Mutating a nanobody against a restriction endonuclease domain-containing protein

The target is a restriction endonuclease domain-containing protein from unclassified Gemmatimonadota, possibly just one domain of it.

Target sequence: MSYVLKLRDVIVGRSDLAQRDADRRTAHGAFRPGLGWELVEPIFALLPVGDVDASDEQRSRYRRARDTLALVLYAPNGALVETSRIDITPDAASSTGLTLDVGIVDETFWRR

Starting nanobody, numbered sequentially along the chain: EVQLVESGGGLVQAGGSLRLSCVASGINVEESFMAWYRQPPGNERDWVATIFLDIPSYADSVKGRFTVSRDNAKNTLYLQMNSLEPEDTATYYCWDVFNLIWGQGTLVTVSS

Predicted structure:
């Protein structure tokens, strides 16, 4: 069962979001890039891995760019899942080398 | 209402240069997610370059040879193509990713 992340009609990638934390209202899982990943990868690279010294300006630039993309998450049944945050980051422990990390405000997602 | 019109294609010798233009109406290219794609004869459309919030990105096959840019005052997207090779022969399209609007394309032919 795959959740689908889209930029408008373009599939950016998929994840099972198998790791879930209802108390923090977050979920994450291995991210499998789709054909649209090339379009958005530079945005998620604005805060590179290990950049603990990122300035307030760099963080603001990243958040503005990320939020302007207006990525949308879809459940396996095609229903929209309301999110508060979408991050895609390198992760050597992930089977794909990438992790999709989302904040989920959608109550249907949490109600089973 | 949204319209994208490409121009600047033509016949050029290998090693030559061309600059393609994509004039937009009904949108503001400064605020859009703009891309260049190309379709070689008898093949699928391939991604060439993207520009979003002044962040350019390029396919490996064109990196170092092509430059995407825009002139916000003219509401125009550009693709500067240098060191052209016969394999660059294609119809080039600009694409507004947010609105899912394609231009009609401009043909580039690179002769040996």
């Amino acid at each position: 069962m795959s959740y689908v992340l889209k930029l408008r009609d373009v599939i950016v990638g998929r994840s099972d979001l198998a790791q879930r934390d209802a108390d923090r209202r977050t979920a994450h899982g291995a991210f499998r890039p789709g054909l649209g990943w090339e379009l958005v990868e530079p945005i998620f690279a604005l805060l590179p891995v290990g950049d603990v010294d990122a300035s307030d300006e760099q963080r603001s630039r990243y958040r503005r760019a990320r939020d302007t993309l207006a990525l949308v998450l879809y459940a396996p049944n095609g229903a929209l899942v309301e999110t508060s945050r979408i991050d895609i980051t390198p992760d050597a422990a992930s089977s794909t080398g990438l992790t999709l990390d989302v904040g989920i405000v959608d109550e249907t997602f949490w109600r089973r | 209402e949204v319209q994208l019109v490409e121009s600047g294609g033509g016949l050029v010798q290998a090693g030559g240069s061309l600059r393609l233009s994509c004039v937009a109406s009904g949108i503001n290219v400064e605020e859009s997610f703009m891309a260049w794609y190309r379709q070689p004869p008898g093949n699928e459309r391939d991604w060439v370059a993207t520009i979003f919030l002044d962040i350019p990105s390029y396919a490996d096959s064109v990196k170092g040879r092509f430059t995407v840019s825009r002139d916000n005052a003219k509401n125009t997207l550009y693709l500067q193509m240098n060191s052209l090779e016969p394999e660059d022969t294609a119809t080039y399209y600009c694409w507004d990713v947010f609105n899912l609007i394609w231009g009609q394309g401009t043909l580039v032919t690179v002769s040996s």

All structures and binding changes here come from a model's prediction of each variant's interface, not from measurement.

Q: What does F98L, in the nanobody's CDR3, do to the starting design?

A: The modelled interface deteriorates. Phe98 lies against the target's Leu7, Arg8 and Leu69, and its backbone hydrogen-bonds to Arg8. Leucine keeps the Arg8 interactions but reaches neither target leucine, which suggests that the larger ring is needed to span them. Neighbouring contacts also go, including the nanobody's Phe33 with target Leu7, and a new backbone hydrogen bond from its Leu53 to target Arg61 does not compensate. The starting design remains the parent sequence.

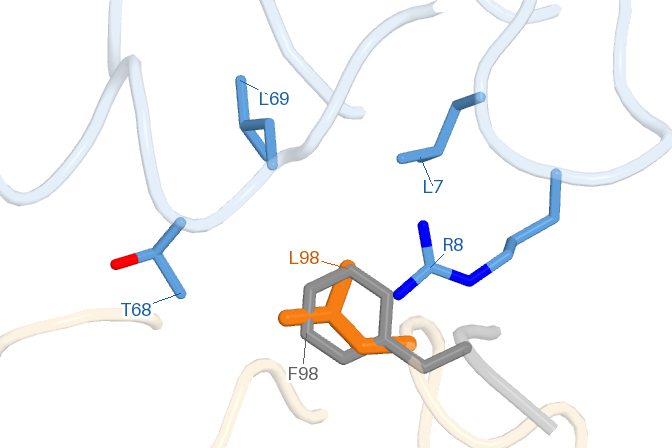
F98L beside target Leu7, Arg8, Thr68 and Leu69, with the old side chain gray, the new one orange and target residues blue. These views use one predicted model apiece and draw its polar contacts as dashes; the text counts only contacts that most of the models share.

Q: How does the nanobody fare with F52T in CDR2?

A: It is a far poorer predicted binder. Phe52 sits against Ile43, Ala65, Thr68 and Leu69, a mostly nonpolar patch on the target's helices. With threonine, the model cannot place the nanobody reliably. A short, partly polar side chain probably leaves too much of this patch uncovered.

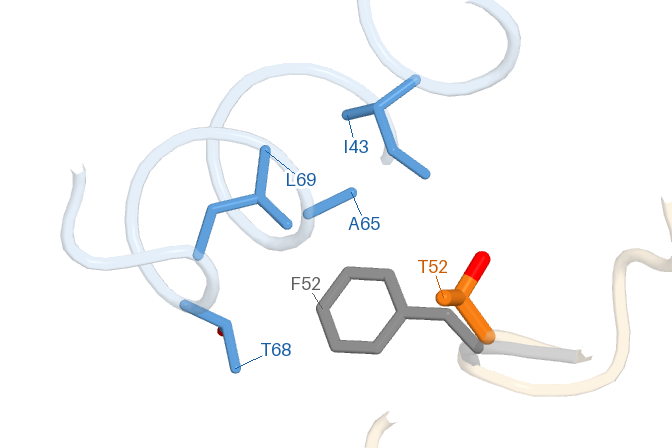
F52T laid onto the earlier design's pose, with target Ile43, Ala65, Thr68 and Leu69.

Q: What follows from P56A, also in CDR2?

A: The modelled interface improves, and this variant becomes the parent sequence. Neither proline nor alanine touches the target consistently, but other nanobody residues gain partners: Asp54 forms a salt bridge with target Arg61, Ile55 meets Ile43, and Trp95 meets Leu39. Proline restricts the backbone, so removing it may let CDR2 settle more snugly against the helices.

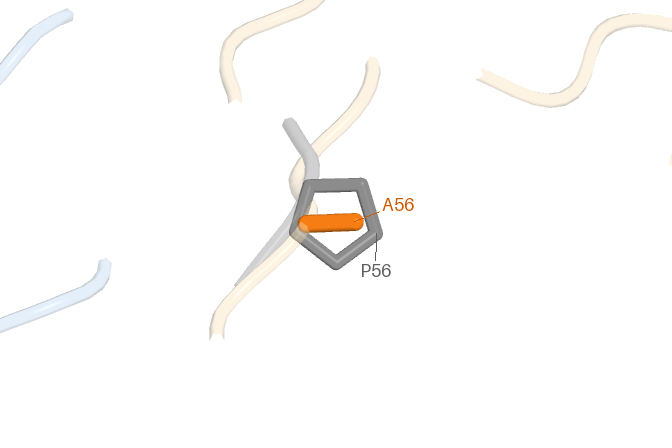
P56A, with no target residue near enough to be drawn.

Q: How does L100K in CDR3 compare with this new parent sequence?

A: It gives a poorer predicted binder. Lysine lies against the target's loop residue Asp9, as leucine does, but no salt bridge appears despite the opposite charges. Meanwhile the nanobody's Tyr37 loses target Leu39 and its Trp95 loses Val10. The charge seems to earn nothing while unsettling nearby hydrophobic contacts.

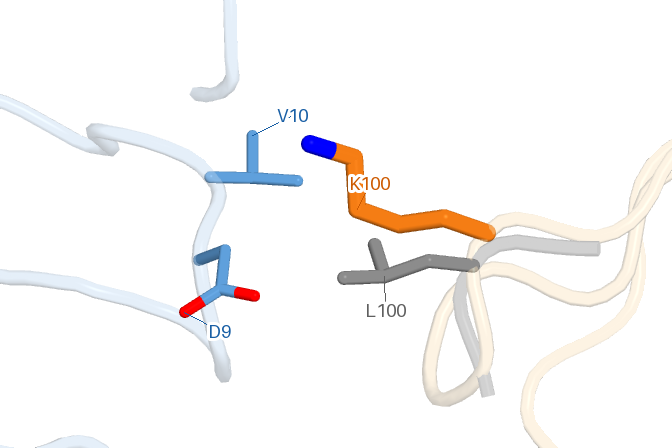
L100K with target Asp9 and Val10.

Q: What is the effect of N99H, one position earlier in CDR3?

A: The variant is a better predicted binder and takes over as the parent sequence, which now carries P56A and N99H. Neither asparagine nor histidine has a stable partner on the target, and no other contact changes, so the contacts do not explain the gain.

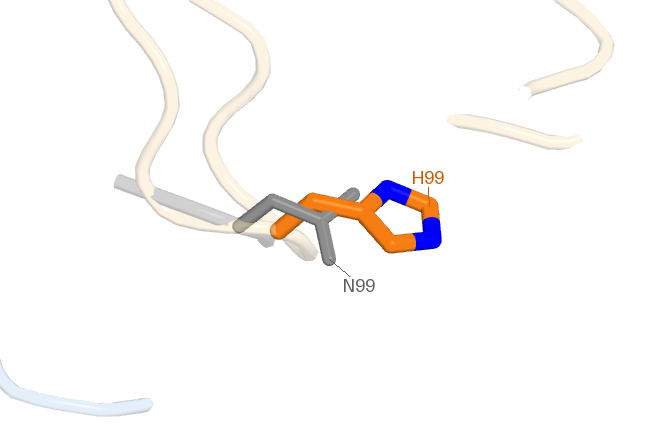
N99H, with no target residue within drawing range.

Q: What happens when D54R reverses a charge in CDR2?

A: The modelled interface deteriorates sharply. The nanobody's Asp54 pairs with Arg61 on a target helix, whereas arginine finds no lasting contact. The mutation removes a salt bridge and puts a positive charge near the target's Arg61 and Arg64, where repulsion probably adds to the cost.

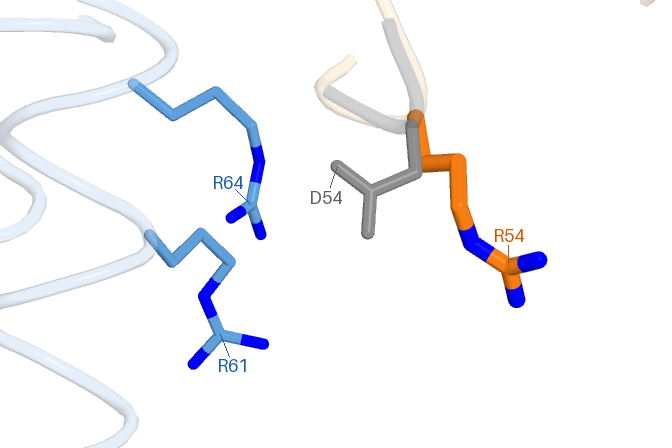
D54R with target Arg61 and Arg64.

Q: What does F98L do now that the parent sequence includes Ala56 and His99?

A: This time it yields a far poorer predicted binder. Leucine keeps target Leu7 and the backbone hydrogen bond to Arg8, but no longer nestles against Arg8 or reaches Leu69. The nanobody's Val97 picks up target Leu39 without rescuing the variant. In both backgrounds leucine covers less of the target than the ring does, and in both it misses Leu69.

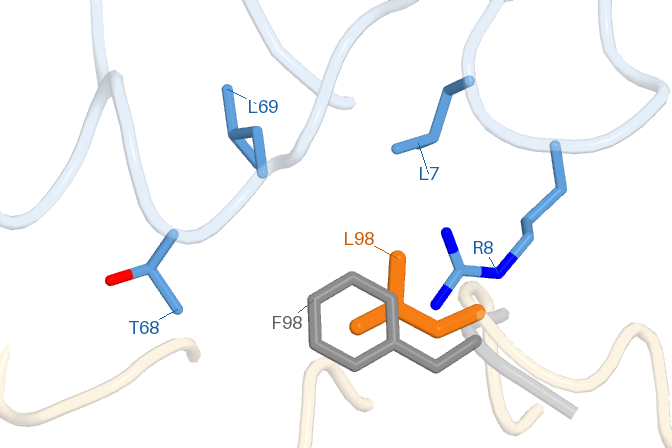
F98L in the newer background, with target Leu7, Arg8, Thr68 and Leu69.

Q: What comes of W95Y, which exchanges one aromatic residue for another in CDR3?

A: The modelled interface deteriorates. Trp95 bridges the target's Val10, on a strand, and Leu39, on a helix. Tyrosine only grazes Val10 and lets go of Leu39, which the nanobody's Val97 contacts instead. Tryptophan's broad double ring appears to fill a gap that a single ring cannot.

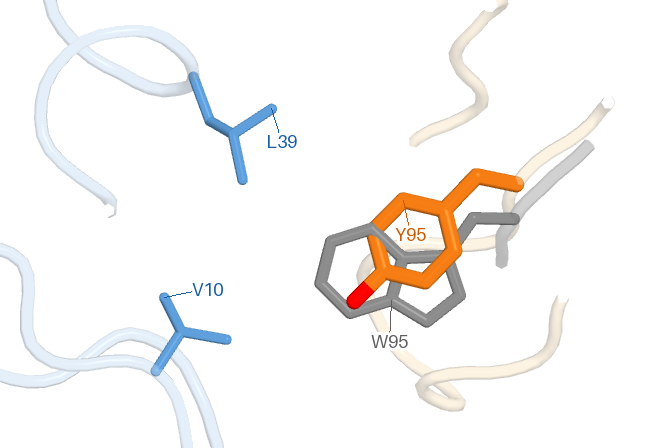
W95Y with target Val10 and Leu39.

Q: How does D54Y, an uncharged replacement in CDR2, turn out?

A: It is a poorer predicted binder than the parent sequence. The salt bridge to target Arg61 disappears, and tyrosine establishes nothing in its place. The setback is smaller than with arginine, consistent with losing an attraction without adding a repulsion.

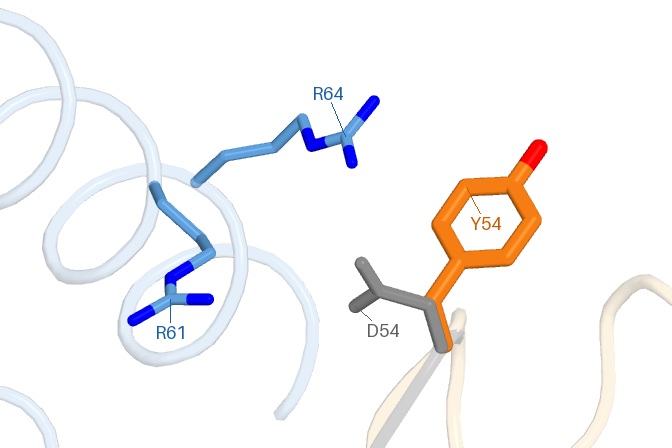
D54Y with target Arg61 and Arg64.

Q: What does F33I change in CDR1?

A: The modelled interface deteriorates greatly. Phe33 touches the target's Leu7, Leu39 and Leu69, and isoleucine loses Leu39. Although the nanobody's Val97 gains that residue, its Tyr37 loses it, and in CDR2 Phe52 parts from target Ala65 and Ile55 from Ile43. Such widespread losses suggest that the ring helps seat the surrounding interface as well as making its own contacts.

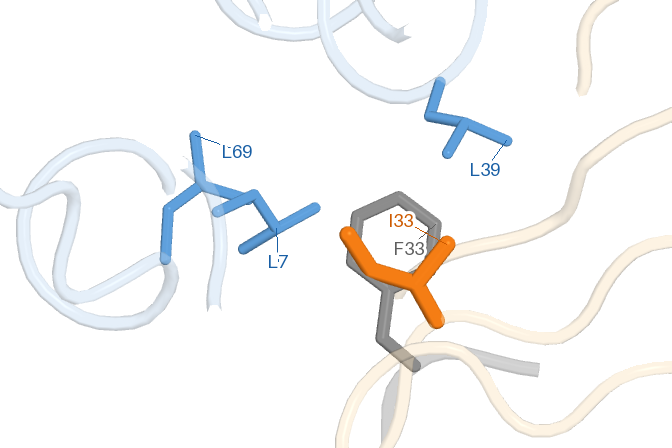
F33I with target Leu7, Leu39 and Leu69.

Q: What results from S57L, which enlarges a CDR2 side chain?

A: The result is a much poorer predicted binder. Ser57 rests against target Pro42, and leucine adds Leu46, but the interface rearranges. The nanobody's Phe33 trades target Leu39 for Ile43, its Trp47 trades Glu38 for Pro42, its Tyr37 loses Leu39, and its Leu53 gains Arg64. The added bulk seems to shift the nanobody along the helix, so the new contacts come at the expense of established ones.

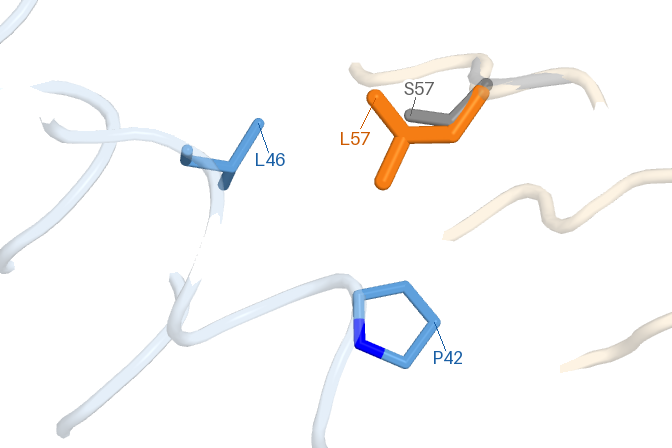
S57L with target Pro42 and Leu46, the old binder laid onto the new pose.

Q: What if F98Y adds a hydroxyl to the ring in CDR3?

A: The modelled interface deteriorates. Tyrosine stays against target Leu7 and Arg8 and hydrogen-bonds to the backbone of Leu69. However, the nonpolar contact with Leu69 and the backbone hydrogen bond to Arg8 are gone, and the nanobody's Leu100 also loses Arg8. Accommodating the hydroxyl may displace the loop. Like leucine, tyrosine fails to reproduce phenylalanine's hydrophobic fit against Leu69.

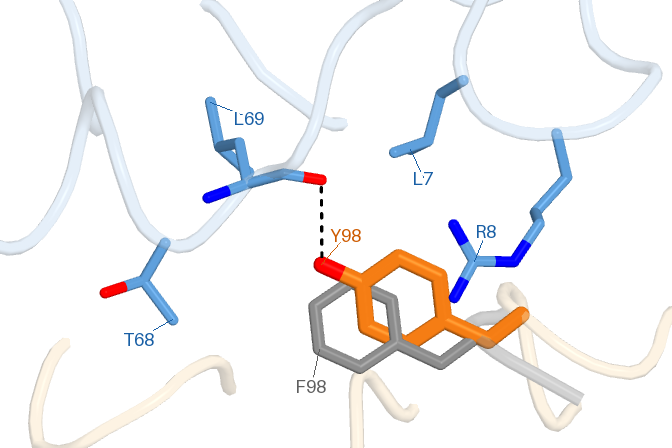
F98Y with target Leu7, Arg8, Thr68 and Leu69.

Q: Where does W95I in CDR3 leave the design?

A: It becomes a far poorer predicted binder. Isoleucine holds neither target Val10 nor Leu39. The nanobody's Leu100 and Val97 respectively take them over, but Val97 loses target Leu7, Phe98 loses its hydrogen bond to Arg8, and even the Asp54 salt bridge to Arg61 breaks. The decline from tryptophan to tyrosine to isoleucine suggests that a large, flat side chain here supports the whole pose.

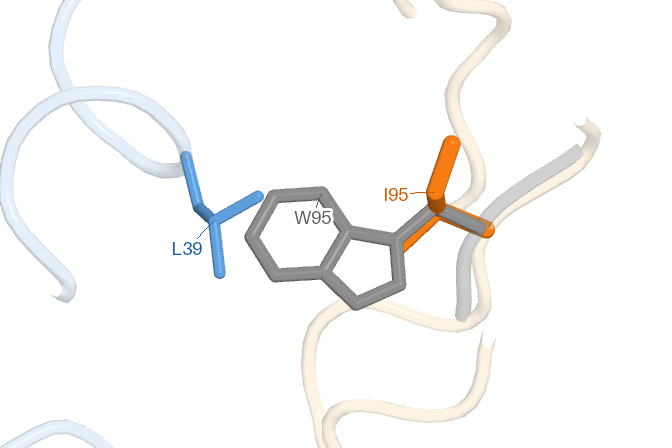
W95I with target Leu39, the old binder laid onto the new pose.

Q: What does the hydrophobic replacement D54I do in CDR2?

A: The modelled interface deteriorates steeply. Isoleucine does touch target Arg61, but it cannot pair with the charge as aspartate does. Arginine, tyrosine and isoleucine all forfeit the salt bridge and all fall short, which points to the negative charge as the useful feature. The contacts do not show why isoleucine costs more than tyrosine.

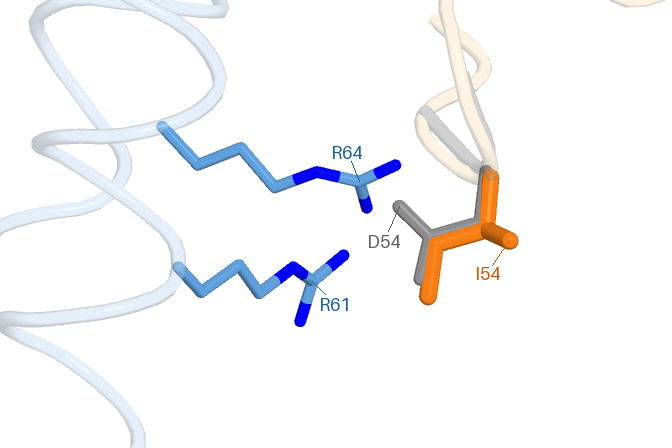
D54I with target Arg61 and Arg64.

Q: How does the variant with F52S in CDR2 perform?

A: It is a much poorer predicted binder. As with threonine, the model finds no dependable arrangement for the complex. Serine is small and polar, and presumably cannot replace phenylalanine's hydrophobic cover over the target's Ile43, Ala65, Thr68 and Leu69.

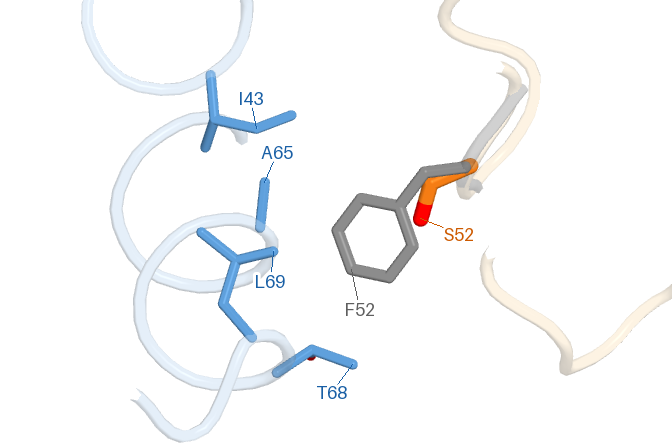
F52S laid onto the earlier design's pose, with target Ile43, Ala65, Thr68 and Leu69.

Q: What happens when V97F puts another ring into CDR3?

A: The modelled interface deteriorates severely. Val97 touches target Leu7, and phenylalanine extends to Leu39 as well. At the same time, the nanobody's Tyr37 loses Leu39, and its Trp95 loses both Leu39 and Val10. The new ring apparently crowds out neighbours that already serve this surface well.

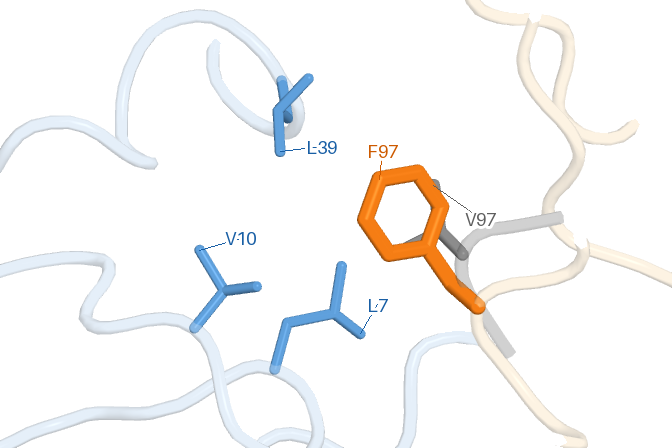
V97F with target Leu7, Val10 and Leu39.

Q: What is the outcome of I55M in CDR2?

A: The variant is a poorer predicted binder. Methionine retains isoleucine's contacts with target Ile43 and Leu46 and adds Pro42, so lost contacts do not account for the result. One possibility is that the stiffer, branched isoleucine fits this helix face better than a flexible chain does.

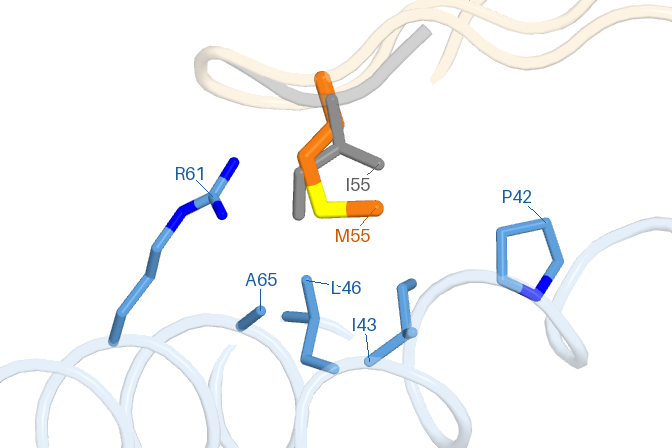
I55M with target Pro42, Ile43, Leu46, Arg61 and Ala65.

Q: What does S32T do in CDR1?

A: The modelled interface is essentially unchanged, and the parent sequence keeps its serine. Neither residue engages the target consistently, so the extra methyl group probably has little to help or hinder.

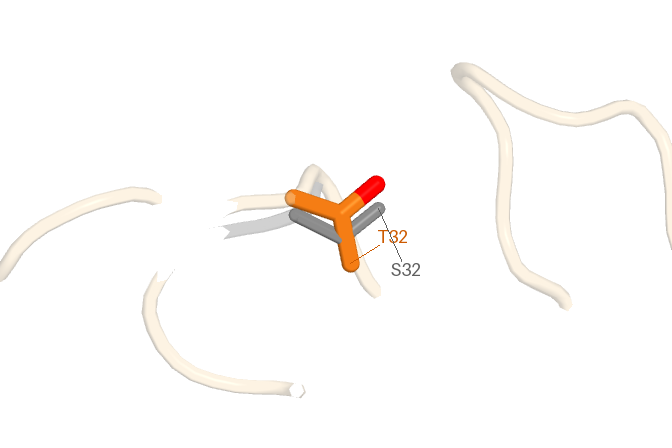
S32T, with no target residue close enough to appear.

Q: What is the effect of F52L in CDR2?

A: The modelled interface improves, and the mutation joins the parent sequence. Leucine gives up target Ala65 but keeps Ile43, Thr68 and Leu69. Elsewhere, the nanobody's Leu53 gains target Arg64 and its Phe98 gains Thr68. Given the results with threonine and serine, this position seems to need a sizeable hydrophobic side chain, though not an aromatic one. The slimmer leucine may let its neighbours draw closer to the helix.

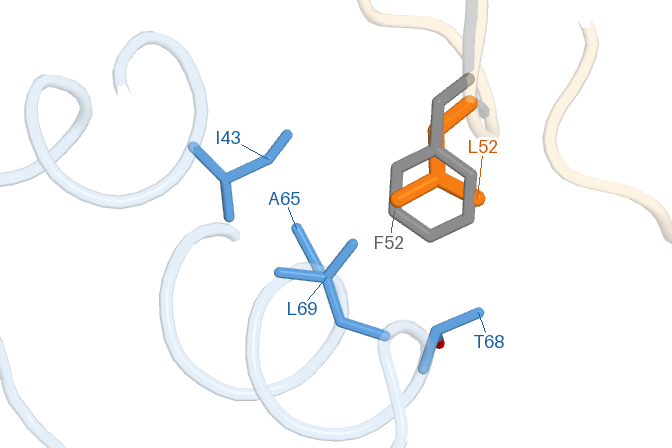
F52L with target Ile43, Ala65, Thr68 and Leu69.

The best design overall combines F52L, P56A and N99H. It is a far better predicted binder than the starting nanobody, and its interface is modelled with confidence.

Final sequence: EVQLVESGGGLVQAGGSLRLSCVASGINVEESFMAWYRQPPGNERDWVATILLDIASYADSVKGRFTVSRDNAKNTLYLQMNSLEPEDTATYYCWDVFHLIWGQGTLVTVSS

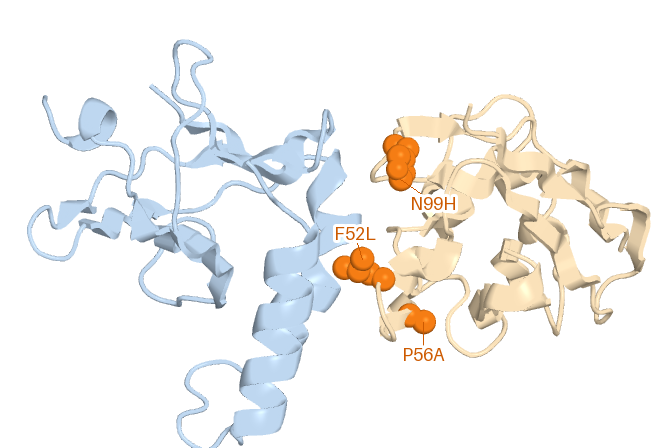
The whole final complex, with the target pale blue, the nanobody pale orange and the side chains that differ from the start as orange spheres.

The predictions favor a binder that closely covers the target's hydrophobic surface around Leu7, Val10, Leu39, Ile43 and Leu69. On the nanobody, that means aromatic rings at Phe33, Trp95 and Phe98, with Phe98 also hydrogen-bonding through its backbone to target Arg8. Leucine does best among the residues tried at 52, isoleucine is preferred to methionine at 55, and Asp54 supplies a negative charge for target Arg61. The framework's Tyr37 and Trp47 lend support at target Leu39 and Glu38. Ala56 and His99 help in the model without stable contacts of their own.

The predictions argue against shrinking those rings, adding a hydroxyl at 98, putting a small polar residue at 52, removing the charge at 54 or placing lysine at 100. They also favor keeping Ser57 and Val97 small, since bulkier side chains there gain contacts for themselves while their neighbours lose theirs.